# Edits to an antibody Fv against a DUF1330 domain-containing protein

The binder covers a mostly helical surface of a DUF1330 domain-containing protein, where a cluster of charged side chains lies beside exposed leucines, a phenylalanine and a threonine. All structures and binding outcomes described here are computational predictions, not measurements.

Target sequence: MSNIDPTRAQFDAFKALPRDTPIHMLNLIRLKPLAEYPADHPNHGKGMSGLDAYREYGRTSGPIFEGLGGRQVWAGSPEVVLTGPSDERWDLAFIAEYPNAGAFLAMVTNPDYREHVKHRQAAVEDSRLIRFSPFAPGKGFGE

Starting Fv: VH: QITLKESGPTLVKPTQTLTLTCTFSGFSLSTDGAAISWIRQPPGKALEWLASIALKDFKSYNPSLKSRLTVTKDTSKNQVVLTMTNMDPVDTATYYCARDDNLKLDYWGQGTLVTVSS VL: DIQMTQSPSSLSTSVGDRVTITCRASQDISYLLAWYQQKPGKAPKLLIYDADKLQSGVASRFSGSGSGTDFTFTISSLQPEDVATYFCQQGWTGPWTFGQGTKLEIK

A model of the two together, with the target as the first chain:
Amino acid sequence: MSNIDPTRAQFDAFKALPRDTPIHMLNLIRLKPLAEYPADHPNHGKGMSGLDAYREYGRTSGPIFEGLGGRQVWAGSPEVVLTGPSDERWDLAFIAEYPNAGAFLAMVTNPDYREHVKHRQAAVEDSRLIRFSPFAPGKGFGE
Amino acid sequence: QITLKESGPTLVKPTQTLTLTCTFSGFSLSTDGAAISWIRQPPGKALEWLASIALKDFKSYNPSLKSRLTVTKDTSKNQVVLTMTNMDPVDTATYYCARDDNLKLDYWGQGTLVTVSS
Amino acid sequence: DIQMTQSPSSLSTSVGDRVTITCRASQDISYLLAWYQQKPGKAPKLLIYDADKLQSGVASRFSGSGSGTDFTFTISSLQPEDVATYFCQQGWTGPWTFGQGTKLEIK
């Protein structure tokens, strides 16, 4: 099963949560070995790797993300899934912070972003994108 | 009470620059995650989106008009300003500002008719 | 640019009748479509967003449906105050574009 873009039901659930509170967006990404662009995209047939395409997504969407107050607060290269399904693996992981959910919504509905997201769609074999309400810095789990 | 109101000149000569101000209340661009959009409507014709401005001075423009448009904001005054250069009689329209809540324009100003003629 | 074509361009019908207006997008816009009502000399009023969701404070006789390229706006029982021009608007990609409008009149 391939999870690249949110379903309507998932996006509706996101929009139903508070819009004026800070959020963290956890990303787990599994990349295609070879990026798959639509036939009418300029990058079609260029032999780009999934990683090449995902980096192009980062390069083109980054100014929009940062302009809305977003920042990447954590990133990592997954090495092993220590607990989980036996065939589960991920290639990239990161957490993006938005000052509020409205900033995230403004990014993903932006017309330039809609063009740039084609790089992500070409790059990604499977993904998870999860909205979190961040805890205040501290010792516990929601203390 | 969410309100928006457009202000500026109603008559502009060809080649001049139009400056319109949208004054709004009852919401904040920084805390509500909303945008202000400028839309115009020539008499008897379809609505045309011009520009939007949002949180952290994030801006977008209609590509067909972007060389002529500038949108700015003053959050201390709850104002957004649209500037449109090199006005022409075809730019005669009612100009609206509206609250843009992720592509639903849920609150509109009353509009201001701008006539471009010699 | 995504072109939005409404049908019909005008419509005259009776109080109590069911009204149907269609909107066709020149490309797939998923469900990202809004419907507006505009009375003469007034700003547009949002009625329906995301193709089928009723805006708060809008009468339940108004509804919308569709996805992809073909969308429908319905008034279940026309009221005298519904005389207006109705517009669709796509929210899929910039520039945001509107239909040309459907003028609704009462016979």

Binder residues carry the prefix H: (heavy chain) or L: (light chain), and target residues have none. Numbering runs sequentially along each chain. Each candidate is built on, and compared with, the best design so far, called the baseline.

## 1. H:N102Q + L:Y31F

Much tighter binding is computed for H:N102Q + L:Y31F. In CDR-H3, H:N102 rests against L105. The longer glutamine keeps that contact, reaches K15 and R19, and forms backbone-mediated hydrogen bonds with K15. In CDR-L1, the ring loses its hydroxyl and meets F11 as well as R8. This comparison cannot divide the credit, and both edits enter the baseline.

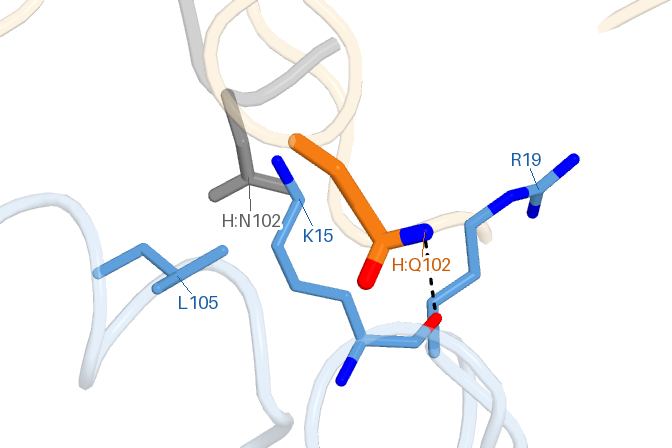
H:N102Q beside K15, R19 and L105, with the old side chain gray, the new one orange and target residues blue. Each close-up shows one of several predicted models, with close polar atoms joined by dashes; the text follows the consensus of the predictions, so the two can differ.

## 2. L:G91S

With L:G91S in place, the target is predicted to be engaged better than by the baseline. This CDR-L3 position only grazes T109 as either residue, but elsewhere H:K56 gains contact with L68 and H:F58 with G67. Serine may act indirectly, by restricting the loop. The edit is kept.

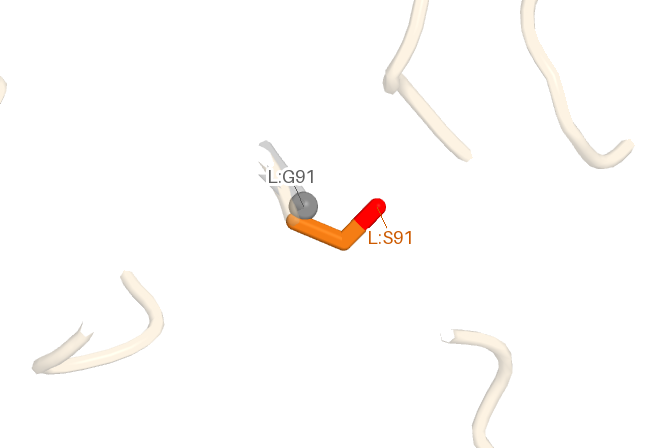
L:G91S, with no target residue near enough to draw.

## 3. H:G33Y + H:F58Y

Modelled engagement by the H:G33Y + H:F58Y variant wanes sharply. In CDR-H1, a glycine at the margin of contact becomes a ring lying against L68, N100, G102 and A103. In CDR-H2, H:Y58 leaves G67 and L68 for P63, I64, N110 and a hydrogen bond to D112. The whole binder shifts, so the new contacts may reflect displacement by added bulk. Neither edit is kept.

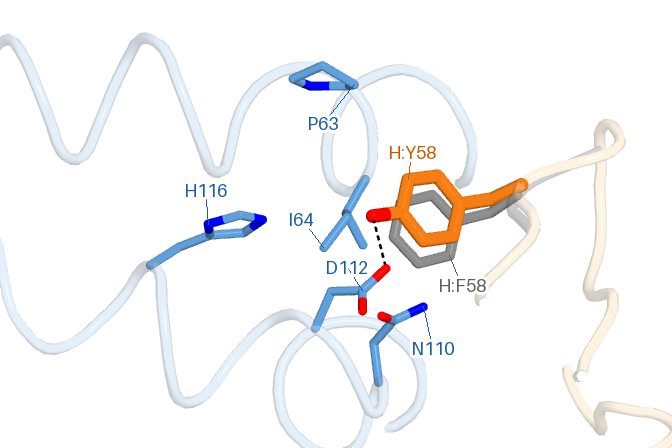
H:F58Y with P63, I64, N110, D112 and H116.

## 4. L:D50Y + L:G94F

There is reason to expect that L:D50Y + L:G94F makes binding much weaker. In the baseline, L:D50 of CDR-L2 forms a salt bridge with K15 and a backbone hydrogen bond to R8, while L:G94 bonds backbone to backbone with T109. The variant cannot be placed reliably, so lost charge and crowding are only possible causes. The baseline stands.

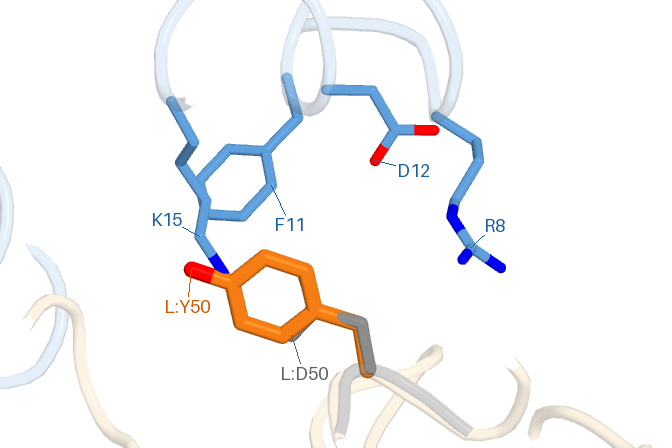
L:D50Y overlaid on the baseline pose, with R8, F11, D12 and K15.

## 5. H:Q102N

What H:Q102N does to predicted binding is weaken it. The shorter amide still touches K15 and bonds to it through its own backbone, but loses R19, L105 and the hydrogen bond to the K15 backbone. This lone reversion suggests that glutamine's reach contributes to the gain in candidate 1. The baseline retains H:Q102.

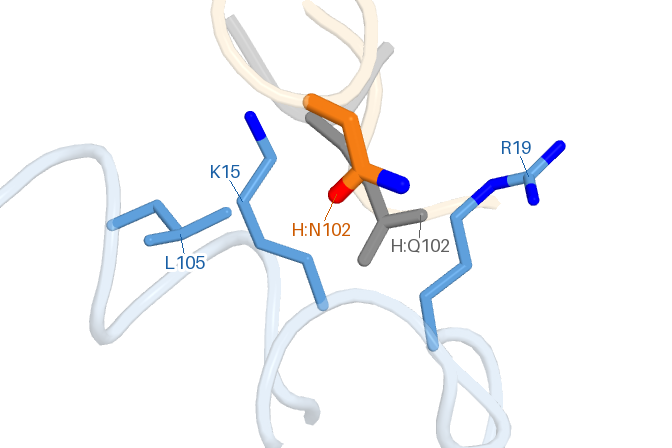
H:Q102N with K15, R19 and L105.

## 6. H:D32K + L:K53T

Far weaker binding is computed for H:D32K + L:K53T. H:D32 sits near the like-charged D20, where lysine might seem preferable. However, L:K53 pairs with D12, and threonine cannot preserve that salt bridge. No dependable pose is available to show which change is responsible, and both are dropped.

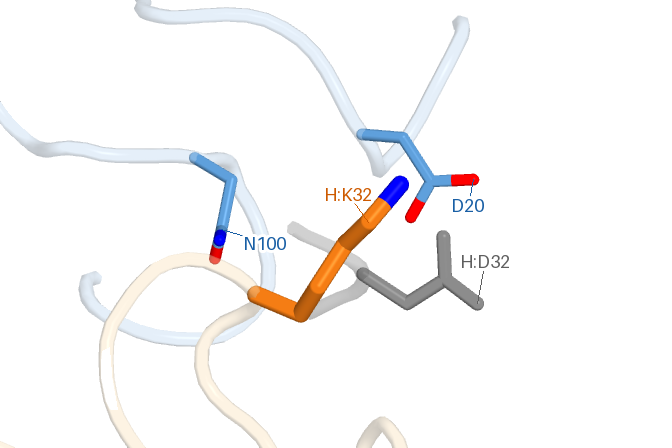
H:D32K with D20 and N100.

## 7. H:Q102G + L:G94R

With H:Q102G + L:G94R in place, modelled engagement is far worse than the baseline's. Glycine gives up the contacts with K15, R19 and L105 and merely brushes T109. L:R94 keeps the backbone bond with T109 and adds hydrogen bonds to T109 and the A106 backbone. These additions may be too little to offset the missing CDR-H3 side chain. The pair is discarded.

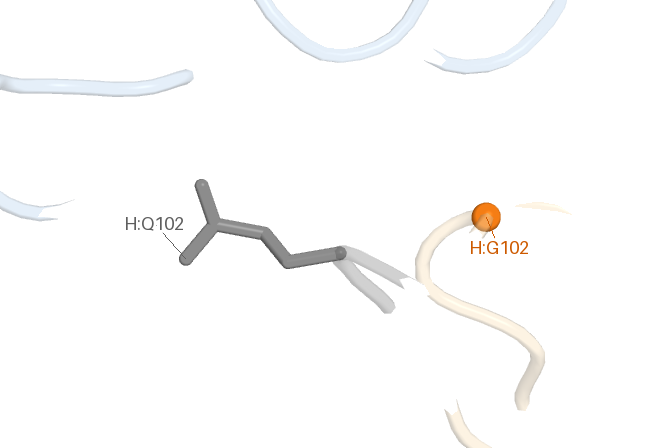
H:Q102G, with no target residue near enough to draw.

## 8. H:D101F + L:D52S

Predicted engagement by the H:D101F + L:D52S variant falls steeply. Each edit removes a carboxylate paired with a target arginine: H:D101 with R19, and L:D52 with R8. Losing those salt bridges is a plausible cause, although the variant's placement is too uncertain to give new contacts. Both aspartates stay.

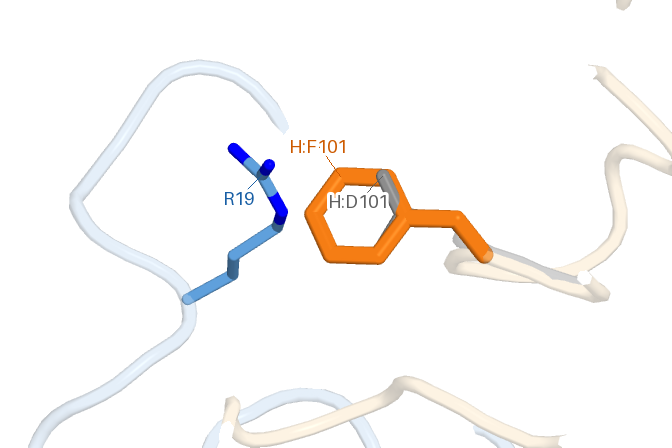
H:D101F overlaid on the baseline pose, with R19.

## 9. H:K56F + H:R99K

H:K56F + H:R99K is expected to make binding much weaker. H:F56 adds G67 and P99 to the lysine's contacts with L68 and G69. H:R99 lies near the like-charged R19, whereas H:K99 has no lasting target contact. Both changes look harmless locally, but H:D101 loses its packing against R19 and H:Q102 a hydrogen bond to K15, suggesting a disturbed CDR-H3. Neither is kept.

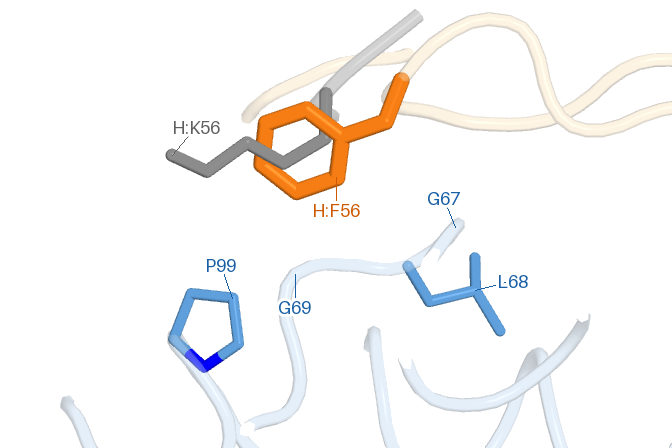
H:K56F with G67, L68, G69 and P99.

## 10. L:W92E

What L:W92E does to computed binding is weaken it greatly. This CDR-L3 tryptophan lies against R114 and hydrogen-bonds to it through the backbone. Glutamate could in principle pair with arginine, yet no reliable pose emerges. The broad aromatic face probably suits this spot better than an opposite charge does, and L:W92 remains.

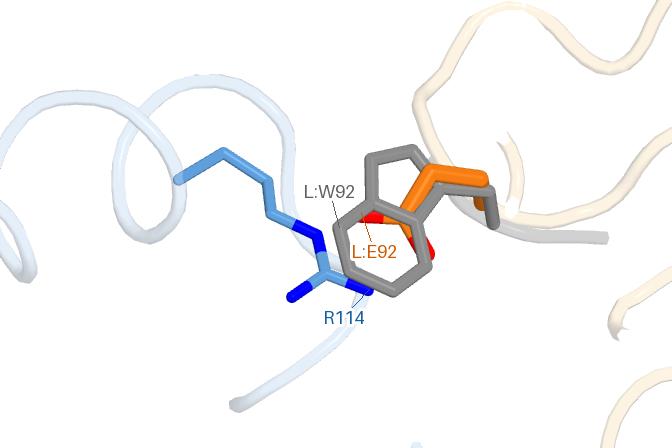
L:W92E overlaid on the baseline pose, with R114.

## 11. L:L32F + L:W92F

Much weaker binding is computed for L:L32F + L:W92F. L:F92 preserves both kinds of contact with R114 using a smaller ring. L:L32 touches F11, but its replacement meets R114 instead, and H:L55 moves from P99 to L68. Reduced ring area or poorer coverage of F11 could account for the loss. The baseline is unchanged.

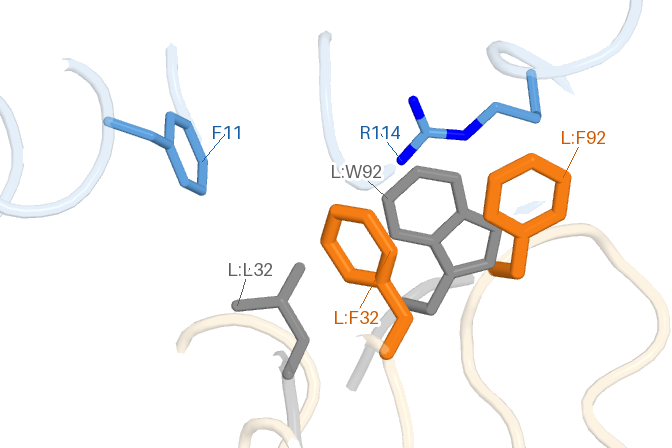
L:L32F + L:W92F with F11 and R114.

## 12. L:D50E + L:T93E

With L:D50E + L:T93E in place, the target is predicted to be engaged worse than by the baseline. L:E50 reproduces the aspartate's contacts. L:E93 trades a hydrogen bond to the T109 backbone for contact with R114 and a salt bridge with K118, while approaching the acidic E115. The lost bond and added repulsion may outweigh the new bridge. Both edits are set aside.

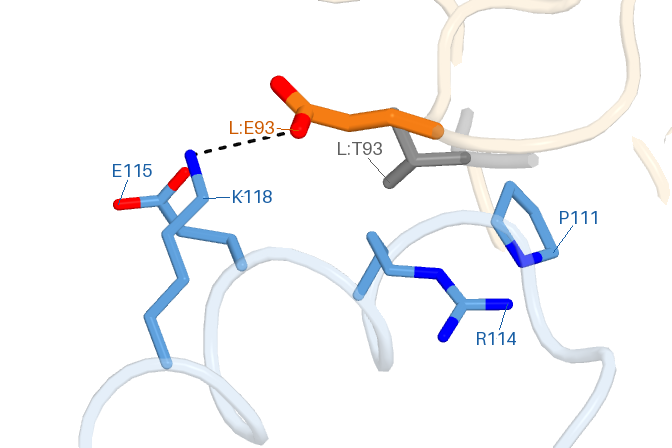
L:T93E with P111, R114, E115 and K118.

## 13. H:Q102N + L:G94K

Modelled engagement by the H:Q102N + L:G94K variant intensifies. H:N102 loses L105 but here retains R19 and the hydrogen bonds with K15. L:K94 makes the same backbone bond with T109 as glycine. Since H:Q102N alone is unfavorable in candidate 5, the lysine appears responsible, although its own contacts do not explain why. Both edits enter the baseline.

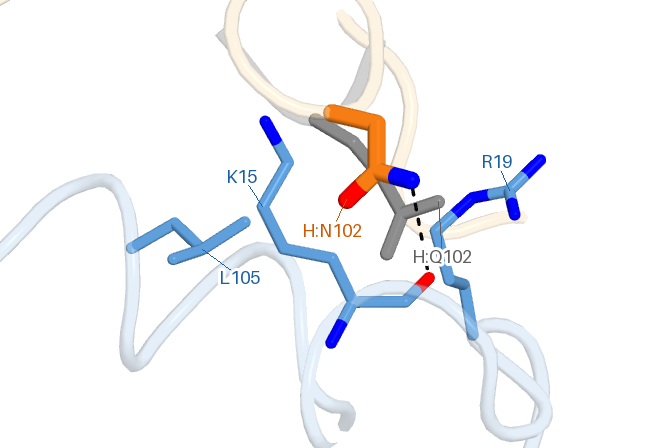
H:Q102N with K15, R19 and L105.

## 14. H:T31L + H:N102P

There is reason to expect that H:T31L + H:N102P makes binding far weaker. H:L31, like the threonine, stays at the fringe near D20 and N100. H:P102 touches L105 but loses K15 and R19, and neighboring H:L103 leaves T109. Proline lacks both a backbone NH and a side-chain amide, which may explain the missing hydrogen bonds. Neither edit is kept.

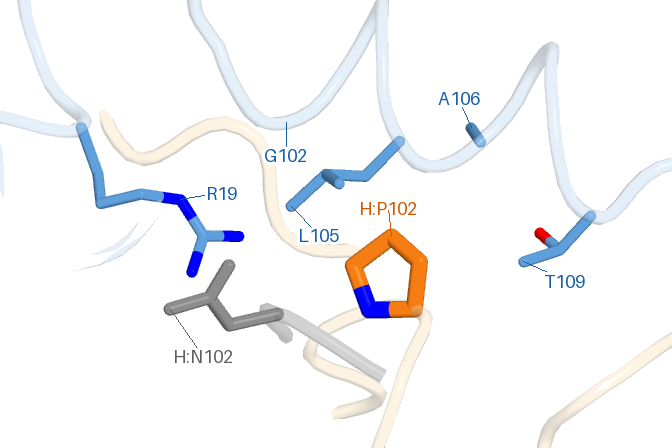
H:N102P with R19, G102, L105, A106 and T109.

## 15. L:K53D + L:S91T

What L:K53D + L:S91T does to predicted binding is weaken it greatly. The charge reversal swaps partners: L:K53 pairs with D12 and lies near R8, while L:D53 pairs with R8 and lies near D12. A further acid beside L:D50 and L:D52 may make the loop too negative. L:T91 still only skims T109, though its branching could also strain CDR-L3. Both edits are rejected.

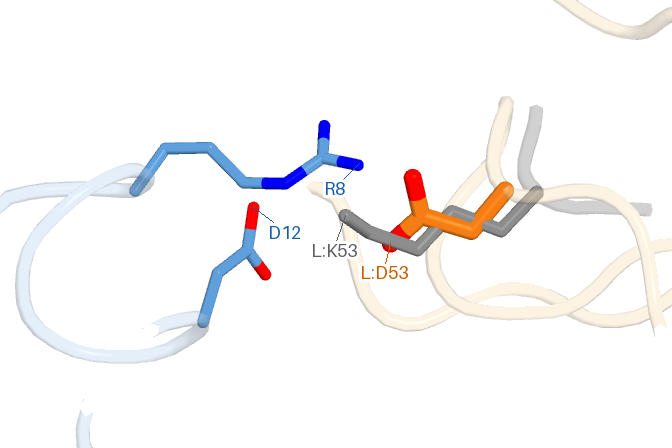
L:K53D with R8 and D12.

## What the target asks of a binder

The best design is candidate 13, predicted to bind far better than the start. It carries L:Y31F + L:G91S + L:G94K, with the original H:N102 restored.

Final Fv: VH: QITLKESGPTLVKPTQTLTLTCTFSGFSLSTDGAAISWIRQPPGKALEWLASIALKDFKSYNPSLKSRLTVTKDTSKNQVVLTMTNMDPVDTATYYCARDDNLKLDYWGQGTLVTVSS VL: DIQMTQSPSSLSTSVGDRVTITCRASQDISFLLAWYQQKPGKAPKLLIYDADKLQSGVASRFSGSGSGTDFTFTISSLQPEDVATYFCQQSWTKPWTFGQGTKLEIK

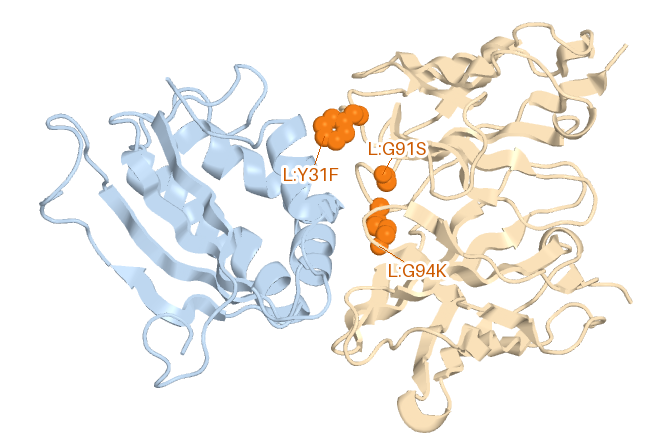
The final complex, with the target pale blue, the binder pale orange and side chains that differ from the start as orange spheres.

At the charged patch, the predictions favor acids at H:101, L:50 and L:52, facing R19, K15 and R8 respectively, and lysine at L:53, facing D12. This pattern is inferred from contacts and paired edits. At H:102 they favor an amide that hydrogen-bonds with K15: glutamine when L:94 is glycine, while asparagine serves well alongside L:K94.

Across the rest of the surface, they favor tryptophan at L:92 against R114, serine at L:91, and hydrogen bonds from L:T93 and L:K94 to the T109 backbone. In the best model, nonpolar side chains complete the interface, with L:F31 on R8 and F11, H:L103 on F11, L105 and T109, L:W96 on T109, and H:F58 on L68.

The predictions disfavor glutamate at L:92, along with candidates that remove established salt bridges, put glycine or proline at H:102, or replace interface glycines with aromatic rings. Extra contacts are a poor guide when they come at the expense of existing ones.